The target is a thioesterase domain-containing protein from Alphaproteobacteria.

Target sequence: MTELSVTHPVVTRVAPAELGGPGAPLAEHCSAVAIAALREAVGAGFRMTSLALDVASHPLEDADVELTARIDKRARSIVFASVEARSGMRMVFSAQGLFSAASS

Starting nanobody, numbered sequentially along the chain: QVQLQESGGGLVQAGGSLRLSCAGSGRLDILDALAWFRQAPGKEREFVSSIFRIGGSTVYRDSVKGRFTIARDNAANAVYLQMNSLKPEDTAVYYCAADDDALNREYWGQGTQVTVSS

The two are predicted to dock like this:
Amino acid sequence: MTELSVTHPVVTRVAPAELGGPGAPLAEHCSAVAIAALREAVGAGFRMTSLALDVASHPLEDADVELTARIDKRARSIVFASVEARSGMRMVFSAQGLFSAASS
Amino acid sequence: QVQLQESGGGLVQAGGSLRLSCAGSGRLDILDALAWFRQAPGKEREFVSSIFRIGGSTVYRDSVKGRFTIARDNAANAVYLQMNSLKPEDTAVYYCAADDDALNREYWGQGTQVTVSS
Repeated sequence: MTELSVTHPVVTRVAPAELGGPGAPLAEHCSAVAIAALREAVGAGFRMTSLALDVASHPLEDADVELTARIDKRARSIVFASVEARSGMRMVFSAQGLFSAASS
Repeated sequence: QVQLQESGGGLVQAGGSLRLSCAGSGRLDILDALAWFRQAPGKEREFVSSIFRIGGSTVYRDSVKGRFTIARDNAANAVYLQMNSLKPEDTAVYYCAADDDALNREYWGQGTQVTVSS
């Protein structure tokens, strides 16, 4: 089975408060935002089965946080996706999700 | 290595406009993010605007939205900040900055002074 091609990134924005701002981002808030962005990128028909999340300690800027989500690999029953968040120019969280096809 | 040089600062009356330019000694179009920051006397450096390589999207500090526009010119190897409707509170040293995530490096210019008189 050859690797499926990577799709174009999906770019969205969230307010700093959604990550727990002002100040440093909070992991609880970042996880919720990451899950939503990954689900949006992956689309219907898949359930998330794992999430890896890294959150930086840098304070958030007083500006929207840019999220870039992409499909790393798409197979029949499994999708790997990632999302990165940047505040100002610095990365403030990154996450990787594994999604499995919904049963039917 | 990339070296950044700002220009276009100066004295302007409130309500006026200025355009800042930032030139790079190396290619700016391959860097992950290009940004403007500013620092007023007695204050911490604060984010103003950024433009991202992937997607070309732009982000602005809330207090400058609708007044400032960041733009990249790959042919000129430069990034610009068009500042309209300037206010005295915009008075600061403005810094061009860039992030190279692959090399885990940030690049900063030396700054250009913008002074907005009331």

All structures and outcomes here are computed predictions, not laboratory measurements.

The first candidate makes the substitution D99V in the binder's CDR3, and predicted affinity turns out higher. Asp99 forms a salt bridge with the target's Arg86 and rests against its Met89, whereas valine keeps only the methionine contact. An uncharged side chain probably suits that greasy neighbor better, and the binder's Asp101 is still there to pair with the arginine. This becomes the working design.

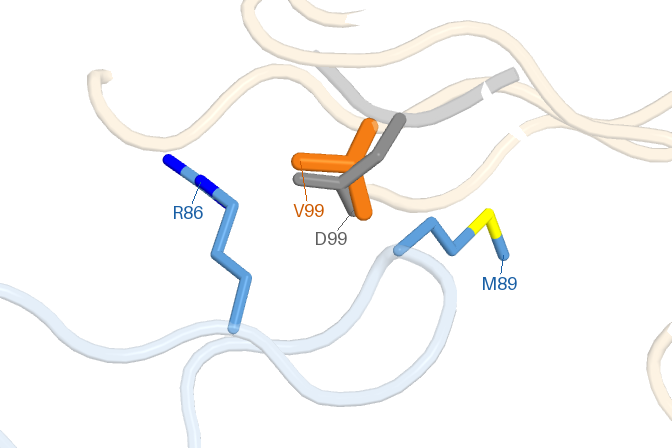
D99V beside target Arg86 and Met89, with the old side chain gray, the new one orange and the target's residues blue. These views use one predicted model apiece and draw its polar contacts as dashes; the text goes by what most predictions agree on, which may be fewer bonds.

With F52M in CDR2 and E106D in CDR3, affinity is estimated to be lower than that of the working design. Methionine lies against the target's Glu66 and Arg86, as phenylalanine does. The shorter Asp106 keeps the salt bridge to target Arg90 but no longer packs against it, and the binder's Ile54 leaves target Pro9. The lost packing may explain the drop, though either substitution could be responsible. Neither is kept.

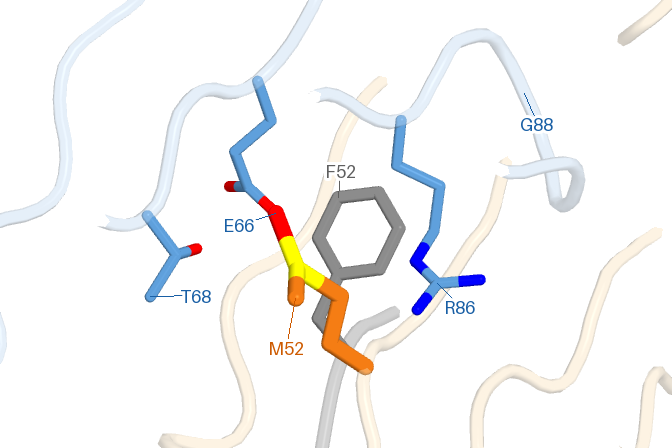
F52M among target Glu66, Thr68, Arg86 and Gly88.

When you put S50T and S57N into CDR2, predicted affinity falls sharply. Thr50 preserves serine's hydrogen bond to the backbone of target Gly88, Asn57 preserves the one to target Glu66, and each adds packing against its partner. The contacts do not explain the loss, and the pair is dropped.

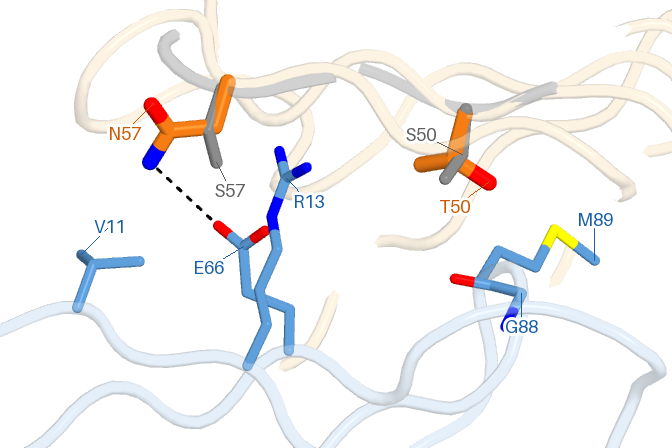
S57N and S50T with target Val11, Arg13, Glu66, Gly88 and Met89.

Next, I54K in CDR2 and D101Q in CDR3 versus the working design: the variant is predicted to bind much more weakly. Ile54 sits on target Pro9, while lysine only grazes target Glu84 and Arg86. Glutamine removes Asp101's unfavorable closeness to Glu84, but also its salt bridge with Arg86. The binder shifts, and its framework Phe47 leaves target Glu61 and Ala63. Giving up a hydrophobic contact and a charge pair together plausibly unseats it, so the working design stays.

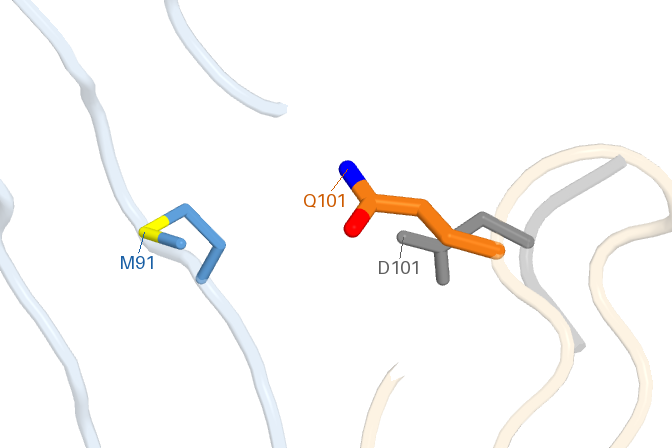
D101Q near target Met91, with the old binder laid onto the new pose.

Modelled affinity following I30L, L31F, F52L and V99L turns out far lower. The CDR1 positions 30 and 31 make no lasting target contact before or after, and Leu99 touches target Met89 as valine does. Leu52 keeps target Glu66 but loses phenylalanine's contact with Arg86. That is the visible difference, but altered loop packing could matter too, and none of the four is carried forward.

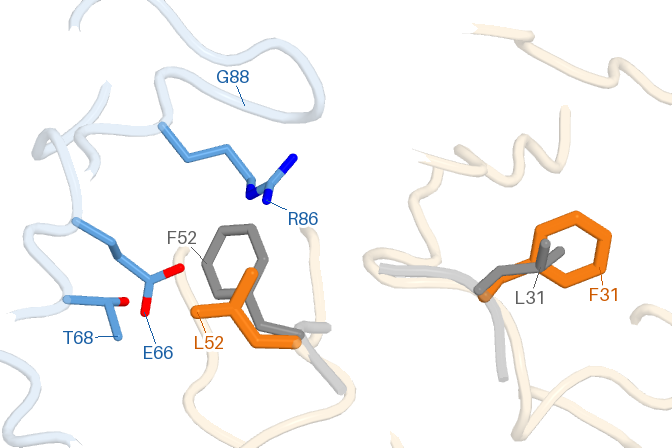
F52L and L31F, with target Glu66, Thr68, Arg86 and Gly88.

The candidate with S50N and F52M, both in CDR2, has an estimated affinity higher than the working design's. Asparagine keeps serine's hydrogen bond to the target's Gly88 backbone, and its longer amide side chain also bonds to Glu66. Met52 retains the packing on target Glu66 and Arg86. Nearby, binder Ile54 gains target Thr68 and binder Ser57 gains target Val11, while the binder's Ala33 and Ala35 ease away from target Met89. F52M lost ground alongside E106D, so its partner seems to matter. Both substitutions enter the working design.

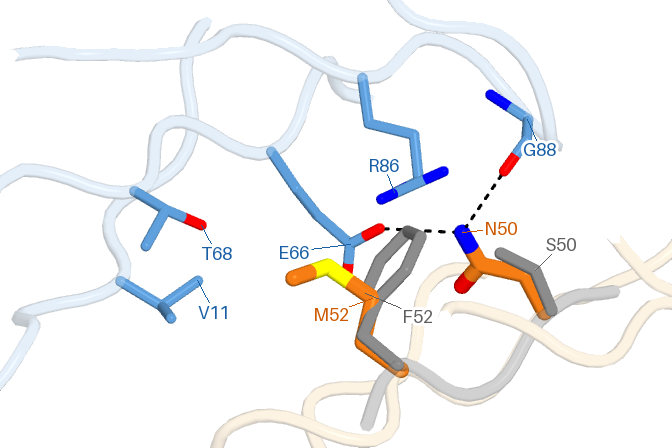
F52M and S50N with target Val11, Glu66, Thr68, Arg86 and Gly88.

Put A35F, M52P, T58S and A97K into the binder, and expected affinity falls steeply. No reliable bound arrangement emerges, so only the old contacts can guide us. The binder's Ala35 and Ala97 lie by target Met89, where a bulky ring or a charge may fit poorly. Proline could distort CDR2, where Met52 meets target Glu66 and Arg86 and the backbone of Thr58 bonds to target Arg13. The set is discarded.

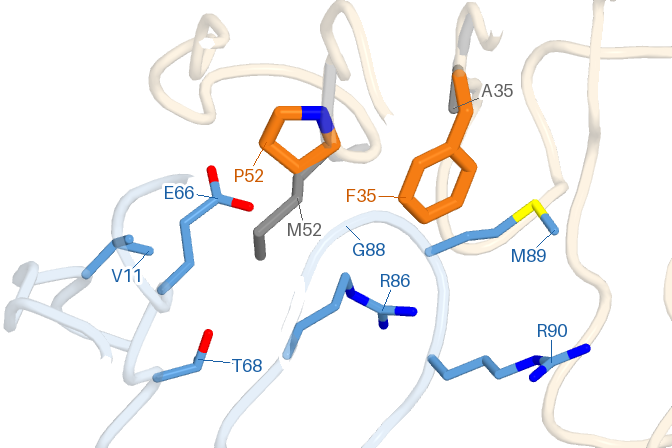
M52P and A35F laid onto the earlier design's pose, with target residues including Glu66, Arg86 and Met89.

For S57T, V59I, A97K and E106D against the working design, the prediction is much weaker binding, with no trustworthy placement of the binder. In the working design, Ser57 hydrogen-bonds to target Arg13 and Glu66, Val59 lies across target Ala63, Asp64 and Glu66, and Ala97 and Glu106 both touch target Met89. A97K is shared with the previous candidate, which makes lysine beside the methionine a suspect, though an unproven one. Nothing is kept.

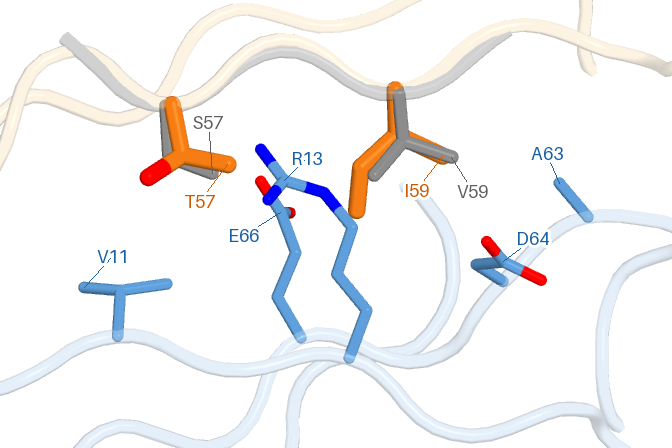
V59I and S57T laid onto the earlier design's pose, with target Val11, Arg13, Ala63, Asp64 and Glu66.

Predicted affinity following I54V and G55Y in CDR2, with A98Y and V99N in CDR3, turns out higher. Val54 keeps isoleucine's contacts with target Pro9 and Thr68 and adds Val11. Where Gly55 makes no steady contact, tyrosine covers Pro9 and Val11 and hydrogen-bonds to the Pro9 backbone, a natural use of a polar-tipped ring on a nonpolar patch. Asn99, still uncharged, touches target Arg90 as well as Met89, while Tyr98, like alanine, only brushes Met89. The binder's Asp32 also gains a salt bridge to target Arg86. All four substitutions join the working design, their separate contributions unresolved here.

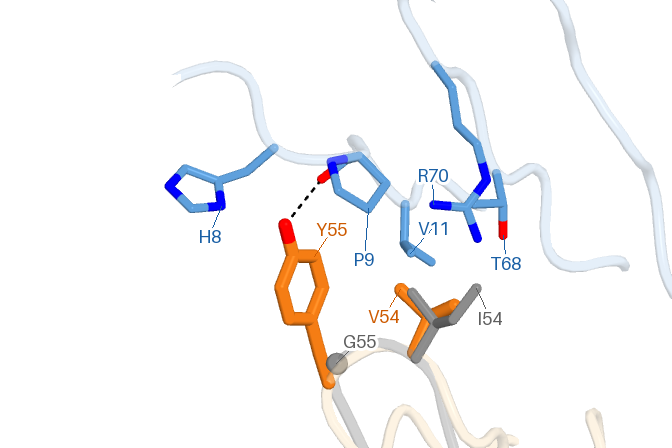
I54V and G55Y with target His8, Pro9, Val11, Thr68 and Arg70.

With the single reversion Y98A, affinity is estimated to be far below the working design's. Neither side chain does more than brush target Met89, yet contacts disappear elsewhere: binder Asp32 loses target Arg86, Met52 loses target Glu66, and Val54 loses target Val11. The tyrosine probably acts indirectly, supporting the loops that do the touching. Tyr98 stays.

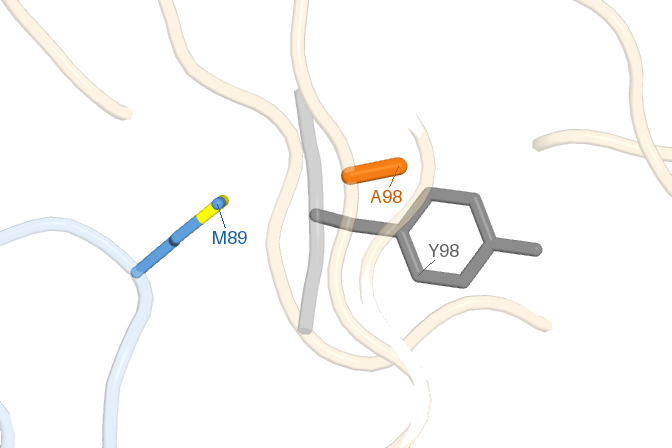
Y98A beside target Met89.

When you put D32N into CDR1, predicted affinity holds about level. Asparagine gives up the salt bridge and hardly reaches target Arg86, while the binder's Ala33 moves against that arginine. This charge pair therefore looks dispensable, perhaps because binder Asp101 also serves Arg86, and its loss alone is unlikely to explain the Y98A result. The working design keeps Asp32.

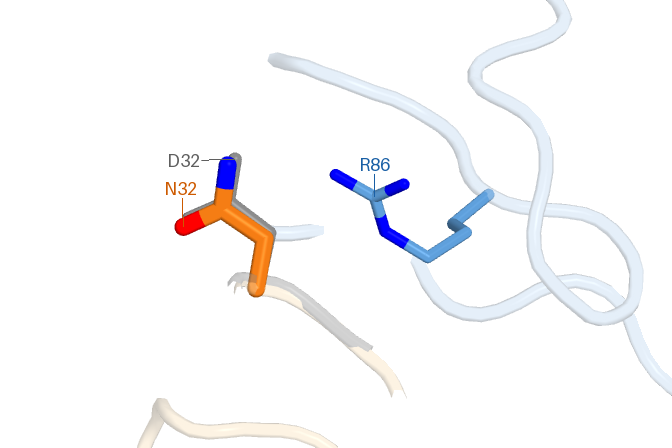
D32N beside target Arg86.

Compare A33G, V54I, Y55R and N99P with the working design, and the variant is expected to bind much more weakly. Its position on the target is uncertain. Arginine replaces the binder's ring over target Pro9 and Val11 with a flexible, charged chain, next to a slightly larger residue 54. Glycine at 33 and proline at 99 could also change the backbone near target Met89. Any of these might contribute, and all are dropped.

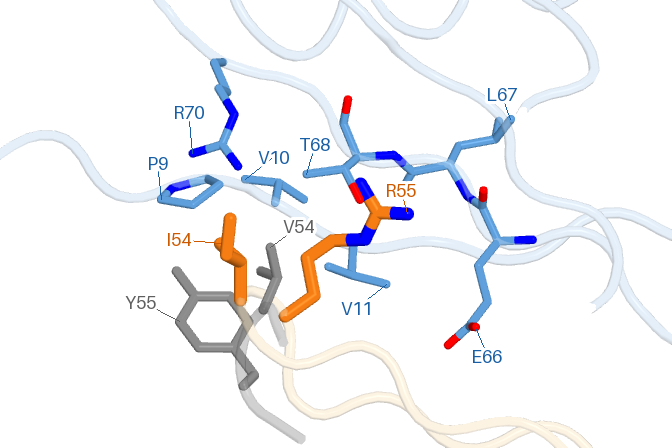
Y55R and V54I laid onto the earlier design's pose, with target residues including Pro9, Val11 and Thr68.

Computed affinity following A35G alone turns out far lower, and the binder has no dependable bound position. Ala35 makes only glancing contact with target Met89, so lost contact hardly accounts for this. More likely, removing the methyl group and freeing the backbone disturbs the binder's own structure beneath the interface. Alanine is retained.

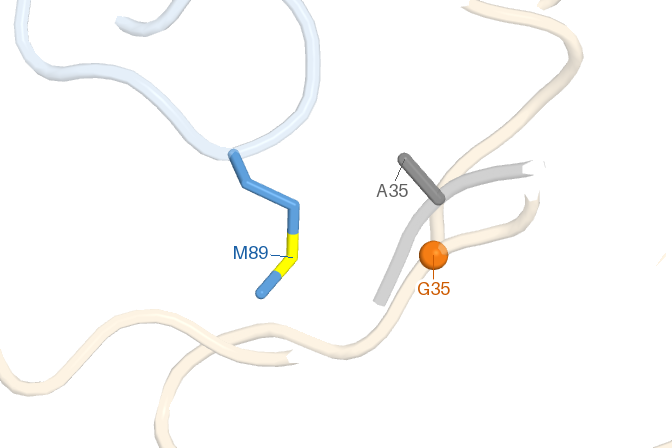
A35G beside target Met89.

The candidate carrying V54I, S57D, D101N and E106Q has an estimated affinity far below the working design's, and no convincing complex is predicted. The amides remove the charges with which binder Asp101 and Glu106 pair with target Arg86 and Arg90. Meanwhile, Asp57 brings a negative charge close to target Glu66. Poorer charge matching is a reasonable reading, though V54I cannot be excluded. The working design is unchanged.

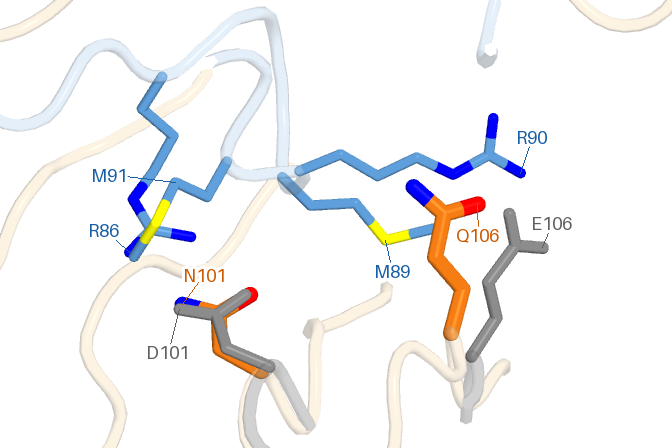
D101N and E106Q laid onto the earlier design's pose, with target Arg86, Met89, Arg90 and Met91.

When you put Y98F and E106L into CDR3, modelled affinity falls a long way. Leucine packs against target Met89 and Arg90 but cannot form glutamate's salt bridge. Phe98 remains at the edge of Met89, yet binder Asp32 and Met52 lose target Arg86 and Glu66, as they do with Y98A. That echo hints at a role for the tyrosine hydroxyl, although the missing charge may be equally important. Neither substitution is adopted.

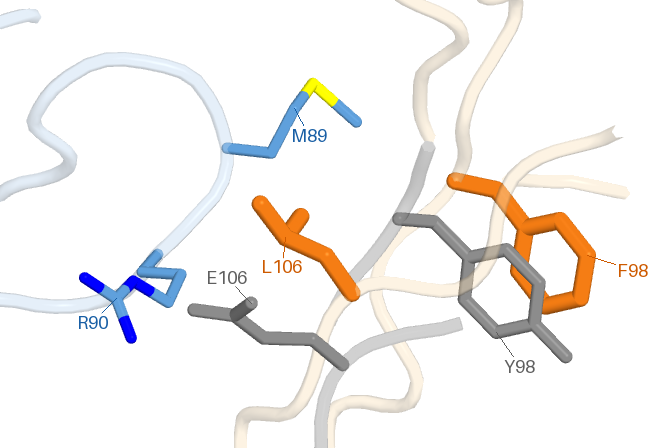
E106L and Y98F with target Met89 and Arg90.

So, A35Y and N50R versus the working design: the variant is predicted to bind much more weakly. Tyr35 presses on target Met89, which alanine scarcely reaches, and Arg50 trades the hydrogen bond to target Gly88 for a salt bridge with Glu66. These contacts look attractive, but the binder moves, and its framework Phe37 and Phe47 both leave target Glu61. The larger side chains probably cannot fit the original arrangement, and they are not kept.

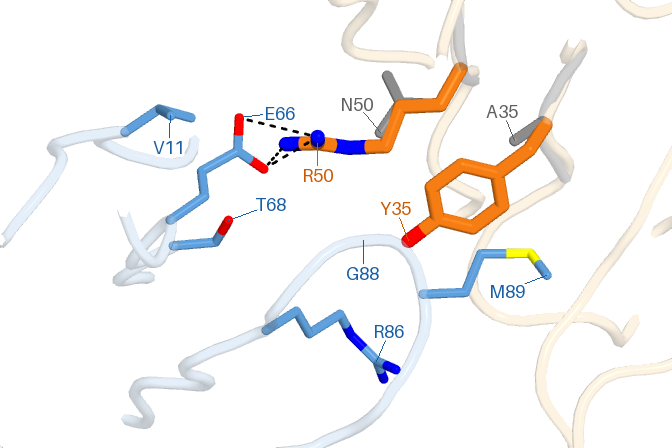
N50R and A35Y with target residues including Glu66, Gly88 and Met89, the old binder laid onto the new pose.

The best design overall carries S50N, F52M, I54V, G55Y, A98Y and D99N, the last reached by way of valine. It is predicted to bind far better than the starting nanobody, with a confidently modelled interface.

Final sequence: QVQLQESGGGLVQAGGSLRLSCAGSGRLDILDALAWFRQAPGKEREFVSNIMRVYGSTVYRDSVKGRFTIARDNAANAVYLQMNSLKPEDTAVYYCAYNDDALNREYWGQGTQVTVSS

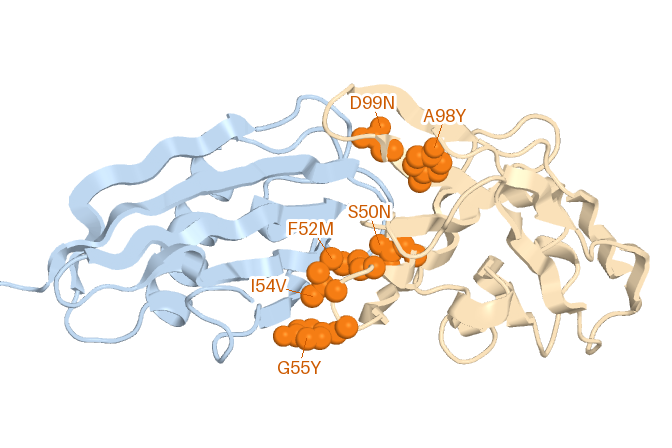
The final complex, with the target pale blue, the binder pale orange and side chains that differ from the start as orange spheres.

The predictions favor a binder that surrounds the target's Met89 with Phe37, Ala97, Trp108 and an uncharged residue at 99. At its rim, they favor acidic side chains, with binder Asp101 facing target Arg86 and Glu106 facing target Arg90. Every candidate altering either one fares worse, though always with other substitutions present. The charge at binder position 32 appears optional.

In CDR2, the favored combination is Val54 and Tyr55 over the target's Pro9 and Val11, Met52 against its Glu66, and a compact hydrogen-bonding Asn50 at its Gly88 backbone. The backbone of binder Thr58 holds target Arg13, while binder Phe47, Val59 and Arg61 engage the target's loop from Glu61 to Asp64.

The binder's Ala35 and Tyr98 are worth preserving despite their slight contact, since single substitutions at either are very costly in the predictions. On the less certain evidence of combined substitutions, avoid bulk at 35 and 50, positive charge at 54, 55 and 97, and proline at 52 and 99.